Biochemist: A histidine in a loop of our target, a DUF2653 family protein from Aneurinibacillus, sits among charged residues of an antibody Fv. Here are the sequences.

Target: MKLYFSEQDIIDSCCVFAARQHGCHPEDMEVDLQFHPDQGVHANVRSRLEHAWFHEQDLVDSIAFYLVEYHCFISEHLKVDLTFSEPNGIGAEIIVA

Starting Fv: VH: EVQLVQSGAEVKKPGASVKVSCKASGYTFTDYYIYWVRQAPGQGLEWIGEIDPKNGNTNFNEKFKSRATLTVDTSTSTAYLELSSLRSEDTAVYYCARLDSDGYWGQGTLVTVSS VL: DIQMTQSPSSLSASVGDRVTITCKASQNIYNLLAWFQQKPGKAPKGLIYSASNLQSGVPSRFSGSGSGTDFTLTISSLQPEDFATYYCQQTYSNTGTFGQGTKVEIK

In silico complex, binder last:
């Protein structure tokens, strides 16, 4: 089974994962999702009090966490691939085994 | 500076209740969860539960769910743990904490349950 | 329930030694693991959050590594003030399970 995450779905995933890391609320997080040819997909994650850079593995973990916690997936069954295309921008493809 | 200041030590008899306070300062109280943890003498750390001061929502370790109550008073930036039907095995130091990137803990409140 | 197993339960070391403490989770917790230091009669003190991020004011001799189920706290050169009990905690679930602790002693 394949799933597709839009840019907003990735942003939402980062918000809930970062909020869990910091013991705060997802709605207080701001995420600036970026693509750079040399660095790939990454994100600046901020709140009033917290700031972090999410690299590719952090984004993969965020998506997996979101699927497991809110949609009853099993983490060992997920393969998450970040994608970039000019028509669609940043996204993710998830293979469920 | 972030501070969590707890109420003083308590001595209780079995079957009684205890209410421990945790006054927060140095940050916006409703921005972060408050965690409650205890440590029996010579033992490790045991999570009790958590509360979101923004809306009052709680989650509990199942071991305590029937006896523990977590509340907040946002006007005084204070969190409360009430533990009822006390037993001798409830003798412990009780901590409140804000477990974020800086890991803030209260000083602890010793609760002694003895007949 | 997520079980957190620390190794060793205790160790003896000299000032200047490299000390390694491990923590194993019963399931994948991503990087959602914290390390704490506790001295007798004191509240725990945060050292590491999210497996590898040093908390403010913590000396650089402390480092954390790992992800998934296997995590390590390393003290590169043990100092007199580092003799304490160390705890790991999974922060993945809202129940926040702790390891049983590792006591680091002189000698």

How does the antibody meet that histidine and its surroundings?

Structural biologist: Every structure and binding effect here is computed, not measured. HC and LC mark the antibody's heavy and light chains, each numbered sequentially. The histidine is target H25, and the HC loops gather around it and neighbouring H22, G23 and C24. The LC mainly covers a helical surface that includes target F17, R20, Q21 and F65.

Biochemist: Call the best design so far the template. What happens with LC Y30→N in CDR-L1 and LC S50→H in CDR-L2?

Structural biologist: That pair is expected to hurt badly. LC Y30 lies against target F17, D61, A64 and F65, while LC S50 only grazes target Q21. The mutant cannot be placed reliably, but a small, polar asparagine probably covers that largely hydrophobic patch poorly.

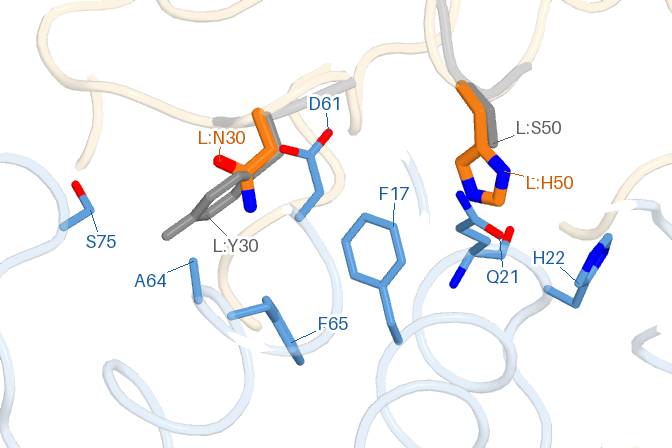
LC Y30→N and LC S50→H are overlaid on the template's pose near target F17, Q21 and F65, with old side chains gray, new ones orange and target residues blue. Dashes in these pictures mark polar contacts in a single prediction; some don't hold up in repeat predictions, and the text doesn't count them.

Biochemist: What about HC D31→S and HC Y32→E, both in CDR-H1?

Structural biologist: They are expected to hurt a great deal. In the template, HC D31 forms a salt bridge with target R48, and HC Y32 rests on target C24 and L49 while hydrogen-bonding to target E50. No dependable pose emerges, so losing either the charge or the ring could matter.

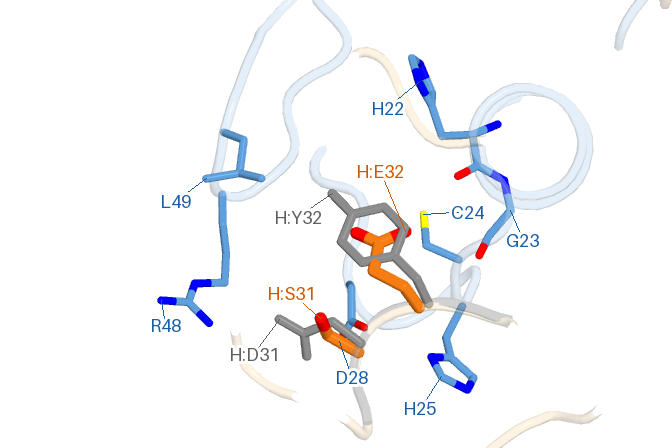
HC D31→S and HC Y32→E appear with target C24, H25, R48 and L49.

Biochemist: And HC Y33→F, HC L99→D and LC S50→R together?

Structural biologist: This mutant is also expected to hurt severely. HC Y33 bonds to target G23 backbone to backbone, which phenylalanine could in principle preserve. HC L99 in CDR-H3 brushes target H22 and G23, and aspartate might be poorly accommodated there, but the new arrangement is too uncertain to tell.

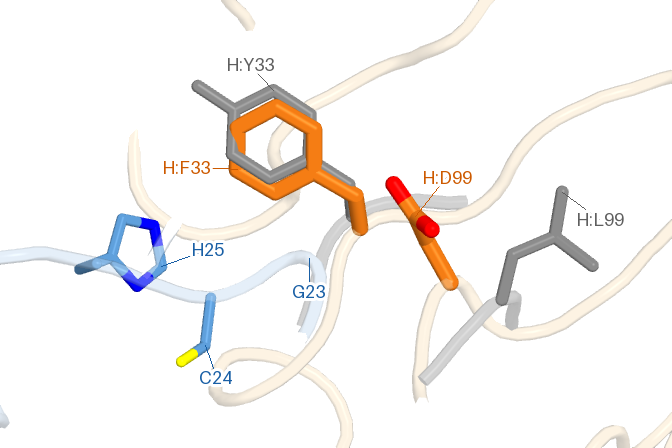
HC Y33→F and HC L99→D are overlaid on the template's pose beside target G23, C24 and H25.

Biochemist: How does HC D52→M in CDR-H2 fare with HC L99→E?

Structural biologist: It is expected to hurt greatly. HC D52 sits against target H25 and hydrogen-bonds to it, a role methionine fills poorly. HC L99 again becomes charged, and without a trustworthy pose I cannot separate the effects.

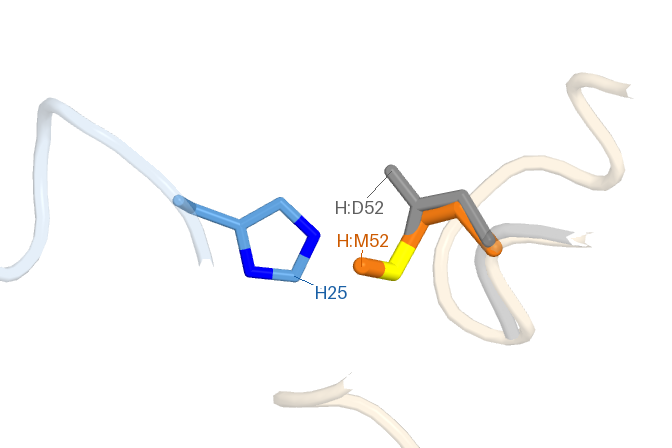
HC D52→M is overlaid on the template's pose next to target H25.

Biochemist: Suppose we combine HC Y35→W, LC Y49→D and LC Y92→F.

Structural biologist: Together they are expected to hurt badly. HC Y35 skims target G23, framework residue LC Y49 leans on target H22, and LC Y92 touches target F65 and hydrogen-bonds to target E69. The mutations respectively add bulk, replace a ring with a charge and remove a hydroxyl. Any could contribute, as the mutant's placement is unresolved.

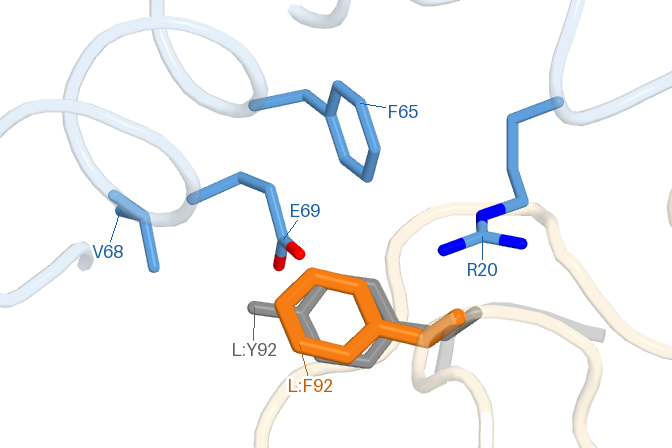
LC Y92→F is shown with target R20, F65, V68 and E69.

Biochemist: What if HC Y35→W comes with LC N31→G instead?

Structural biologist: That too is expected to hurt heavily. Glycine has no side chain to reproduce the hydrogen bond from LC N31 to target Q21. Neither mutant carrying this tryptophan settles into a credible pose, which hints at crowding, though it is never tested alone.

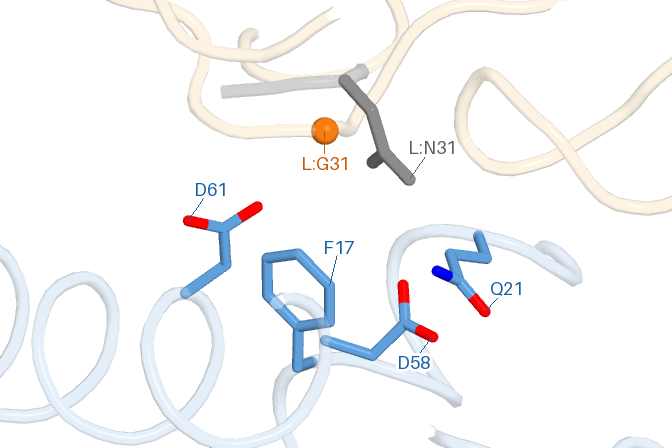
LC N31→G is shown near target F17, Q21 and D61.

Biochemist: What do HC D31→S, HC D100→Q and LC T91→F do?

Structural biologist: They are expected to help, and this mutant becomes the template. HC D31 and HC D100 lie near target D28 and E50 respectively, so neutral replacements plausibly ease repulsion. HC S31 gives up the salt bridge to target R48 but keeps a backbone hydrogen bond to target H25. HC Q100 spreads across target Q21, H22 and G23, bonding to the glycine's backbone, while LC F91 gains a backbone hydrogen bond to target R20. The set comes out ahead even though HC Y32 and HC S101 lose their bonds to target E50.

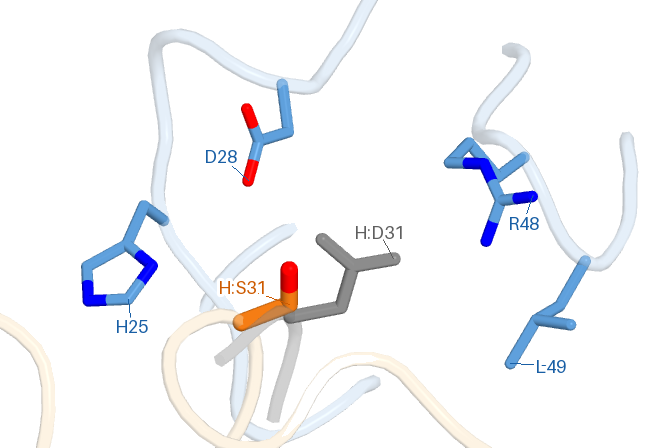
HC D31→S appears with target H25, D28 and R48.

Biochemist: On that template, how about HC D52→E and HC K54→Y in CDR-H2?

Structural biologist: Those are expected to hurt. Both new residues still touch target H25, and the glutamate retains the hydrogen bond. Tyrosine, however, cannot replace the lysine's salt bridge to target E27, which seems the likeliest cost.

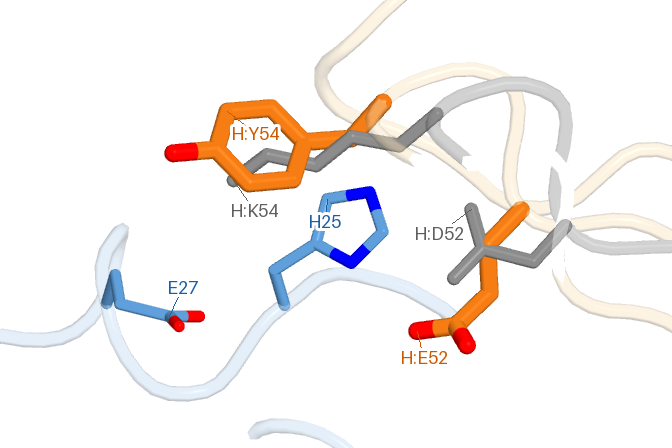
HC K54→Y and HC D52→E are drawn beside target H25 and E27.

Biochemist: And HC K54→R with LC N31→H?

Structural biologist: This pairing is expected to hurt as well. The arginine bridges to target D28 in addition to E27, and the histidine keeps the bond to target Q21 while reaching target F17. Those contacts look favourable and do not explain the result, although LC Y30 does lose touch with target F65.

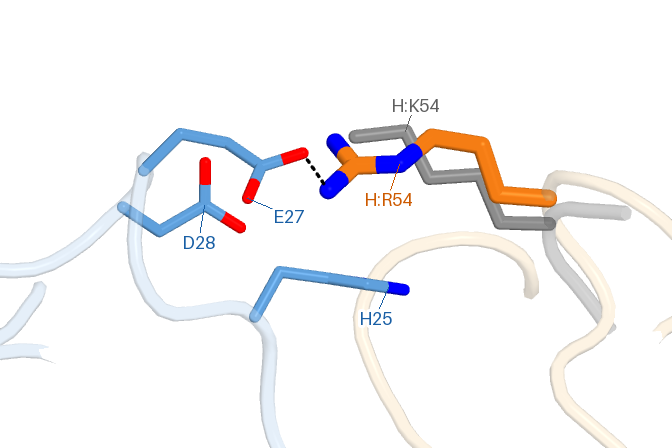
HC K54→R is shown with target H25, E27 and D28.

Biochemist: Where do HC Y32→E, HC Q100→P and LC F91→H lead?

Structural biologist: The combination is expected to hurt. HC E32 trades contact with target C24 for a salt bridge to target R48, and LC H91 bonds to the backbone of target R20 and touches target Q21. Proline loses the glutamine's hold on target Q21 through G23, which may outweigh those gains.

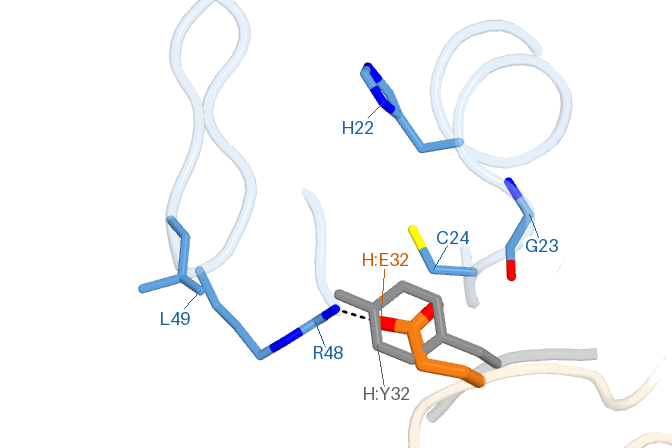
HC Y32→E is drawn among target C24, R48 and L49.

Biochemist: What about HC T28→N in CDR-H1 with LC Y92→D in CDR-L3?

Structural biologist: They are expected to help, and both enter the template. The contacts do not say why. HC N28 loses a marginal touch on target R48, while LC D92 gives up the hydrogen bond to target E69 and now only grazes target F65.

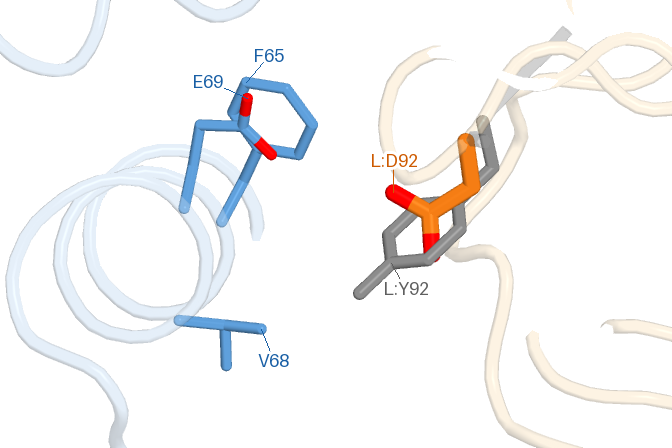
LC Y92→D appears beside target F65, V68 and E69.

Biochemist: And HC Y35→H in CDR-H1 with HC N55→G in CDR-H2?

Structural biologist: These are expected to help greatly, so the template takes both. HC Y35 only skims target R20 and G23, and neither new residue makes lasting target contact. Elsewhere, HC S101 gains a backbone-to-backbone hydrogen bond with target Q21 and a bond to target H22, while HC D102 no longer sits near the like-charged target E50. Perhaps the smaller residues let CDR-H3 settle better, but neither earns the credit alone.

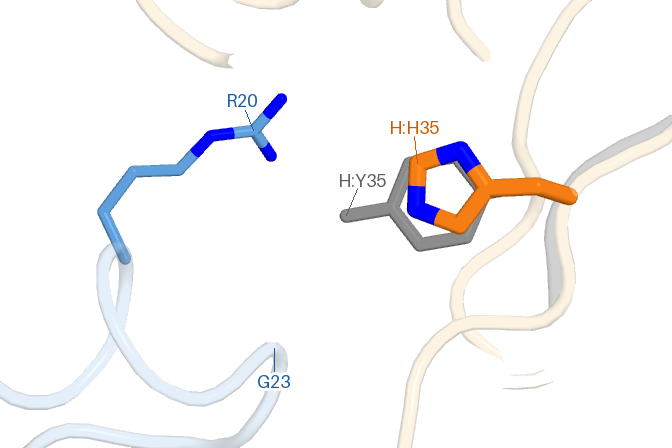
HC Y35→H is shown with target R20 and G23.

Biochemist: How does HC Y33→D do alongside LC N31→H?

Structural biologist: It is expected to hurt sharply. In this template HC Y33 both bonds to target G23 and lies against it, and LC N31 bonds to target Q21. Aspartate would probably cover the glycine less well than a ring, though the mutant has no reliable pose and the histidine also appears in an earlier setback.

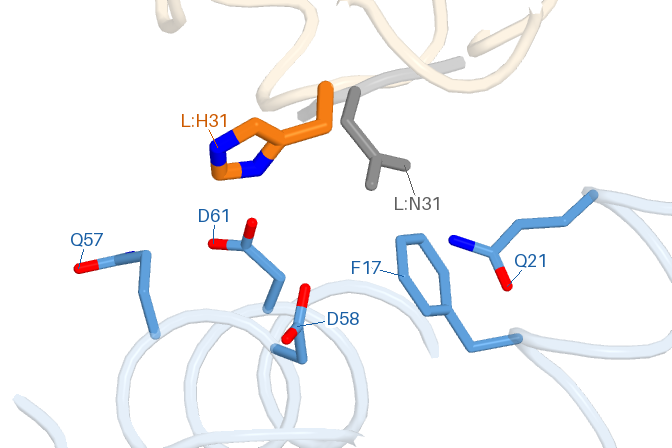
LC N31→H is overlaid on the template's pose near target F17, Q21 and D61.

Biochemist: Consider HC L99→H, LC Y30→H and LC S93→Y.

Structural biologist: That set is expected to hurt a great deal. LC H30 keeps the tyrosine's partners, LC Y93 reaches target V68, and HC H99 bonds to the backbone of target H22. Yet HC Q100 stops nestling against target H22 and G23, and HC Y33 loses its packing against that glycine. The added contacts may come at the expense of fit around this loop.

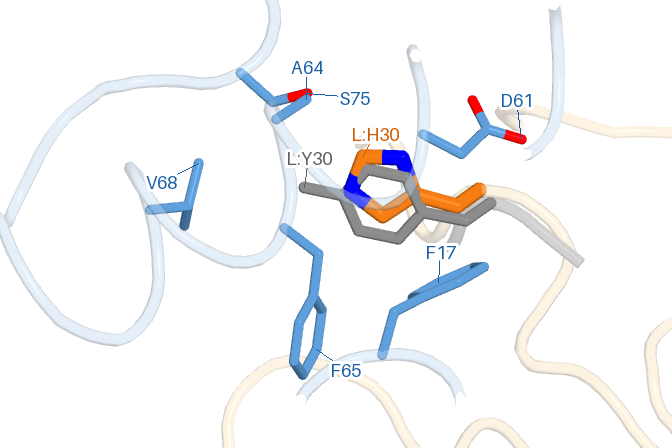
LC Y30→H is drawn against target F17, D61, A64 and F65.

Biochemist: What follows from HC T30→Q with HC K54→Y?

Structural biologist: They are expected to hurt severely. HC position 30 hardly reaches target H25 with either side chain. HC Y54 still rests on that histidine but again forfeits the salt bridge to target E27, strengthening the inference that this charge pair matters.

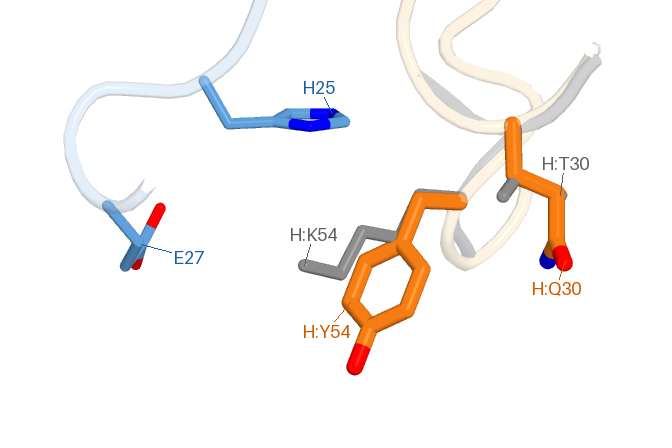
HC K54→Y and HC T30→Q appear with target H25 and E27.

Biochemist: And LC Y49→F with LC F91→Y?

Structural biologist: Although each changes only a hydroxyl, they are expected to hurt badly. LC F49 remains at the fringe of target H22, and LC Y91 adds packing against target R20 and Q21. Meanwhile HC E50 loses its salt bridge to target R20, HC S31 its bond to target R48, and HC Y33 its packing against target G23. The added hydroxyl may disturb the arginine's surroundings.

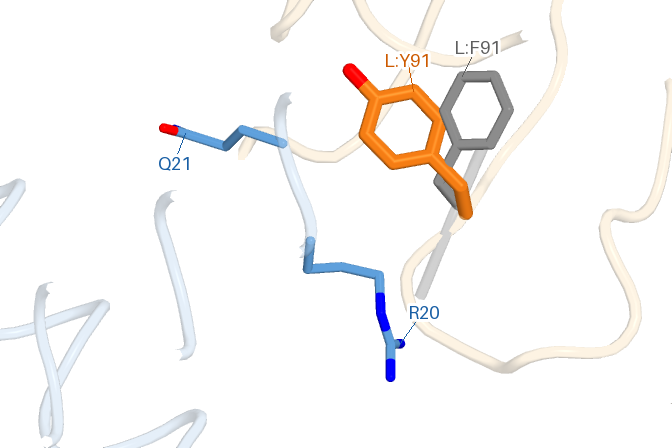
LC F91→Y is shown beside target R20 and Q21.

Biochemist: Which design comes out best overall?

Structural biologist: The template carrying HC T28→N, D31→S, Y35→H, N55→G and D100→Q, plus LC T91→F and Y92→D. It is predicted to bind far better than the start, with a confidently modelled interface.

Final Fv: VH: EVQLVQSGAEVKKPGASVKVSCKASGYNFTSYYIHWVRQAPGQGLEWIGEIDPKGGNTNFNEKFKSRATLTVDTSTSTAYLELSSLRSEDTAVYYCARLQSDGYWGQGTLVTVSS VL: DIQMTQSPSSLSASVGDRVTITCKASQNIYNLLAWFQQKPGKAPKGLIYSASNLQSGVPSRFSGSGSGTDFTLTISSLQPEDFATYYCQQFDSNTGTFGQGTKVEIK

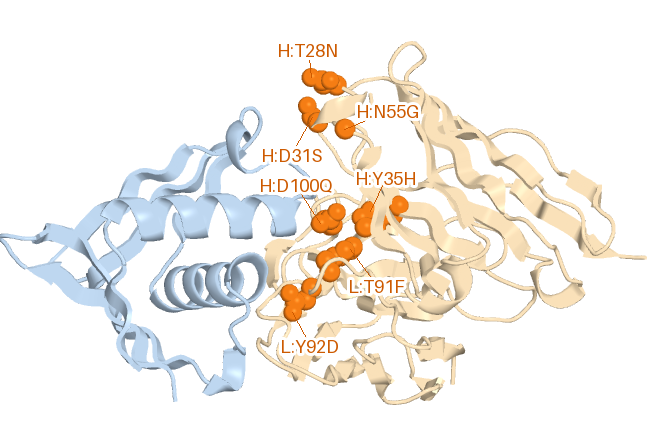
The whole final complex shows the target in pale blue, the binder in pale orange and side chains that differ from the start as orange spheres.

Biochemist: So what does this target want from a binder?

Structural biologist: The predictions favor a close fit along target R20 through E27. That means a hydrogen-bonding acid at HC 52 for target H25, lysine at HC 54 for target E27, and glutamate at HC 50 for target R20. Tyrosines at HC 32 and 33 cover target C24 and G23, while neutral, polar HC Q100 and S101 follow the backbone around target H22. On the helical surface, the favored residues are LC Y30 and L32 against target F17 and F65, with LC N31 bonding to target Q21.

They also favor HC S31, H35 and G55 and LC F91, although these arrive in combinations, as does the unexplained pairing of HC N28 with LC D92. With the same caution, they argue against tryptophan at HC 35, tyrosine at HC 54, histidine at LC 31, acids at HC 32 or 33, and polar replacements for HC L99. Extra contacts are not expected to help when they loosen the fit around target H22 and G23.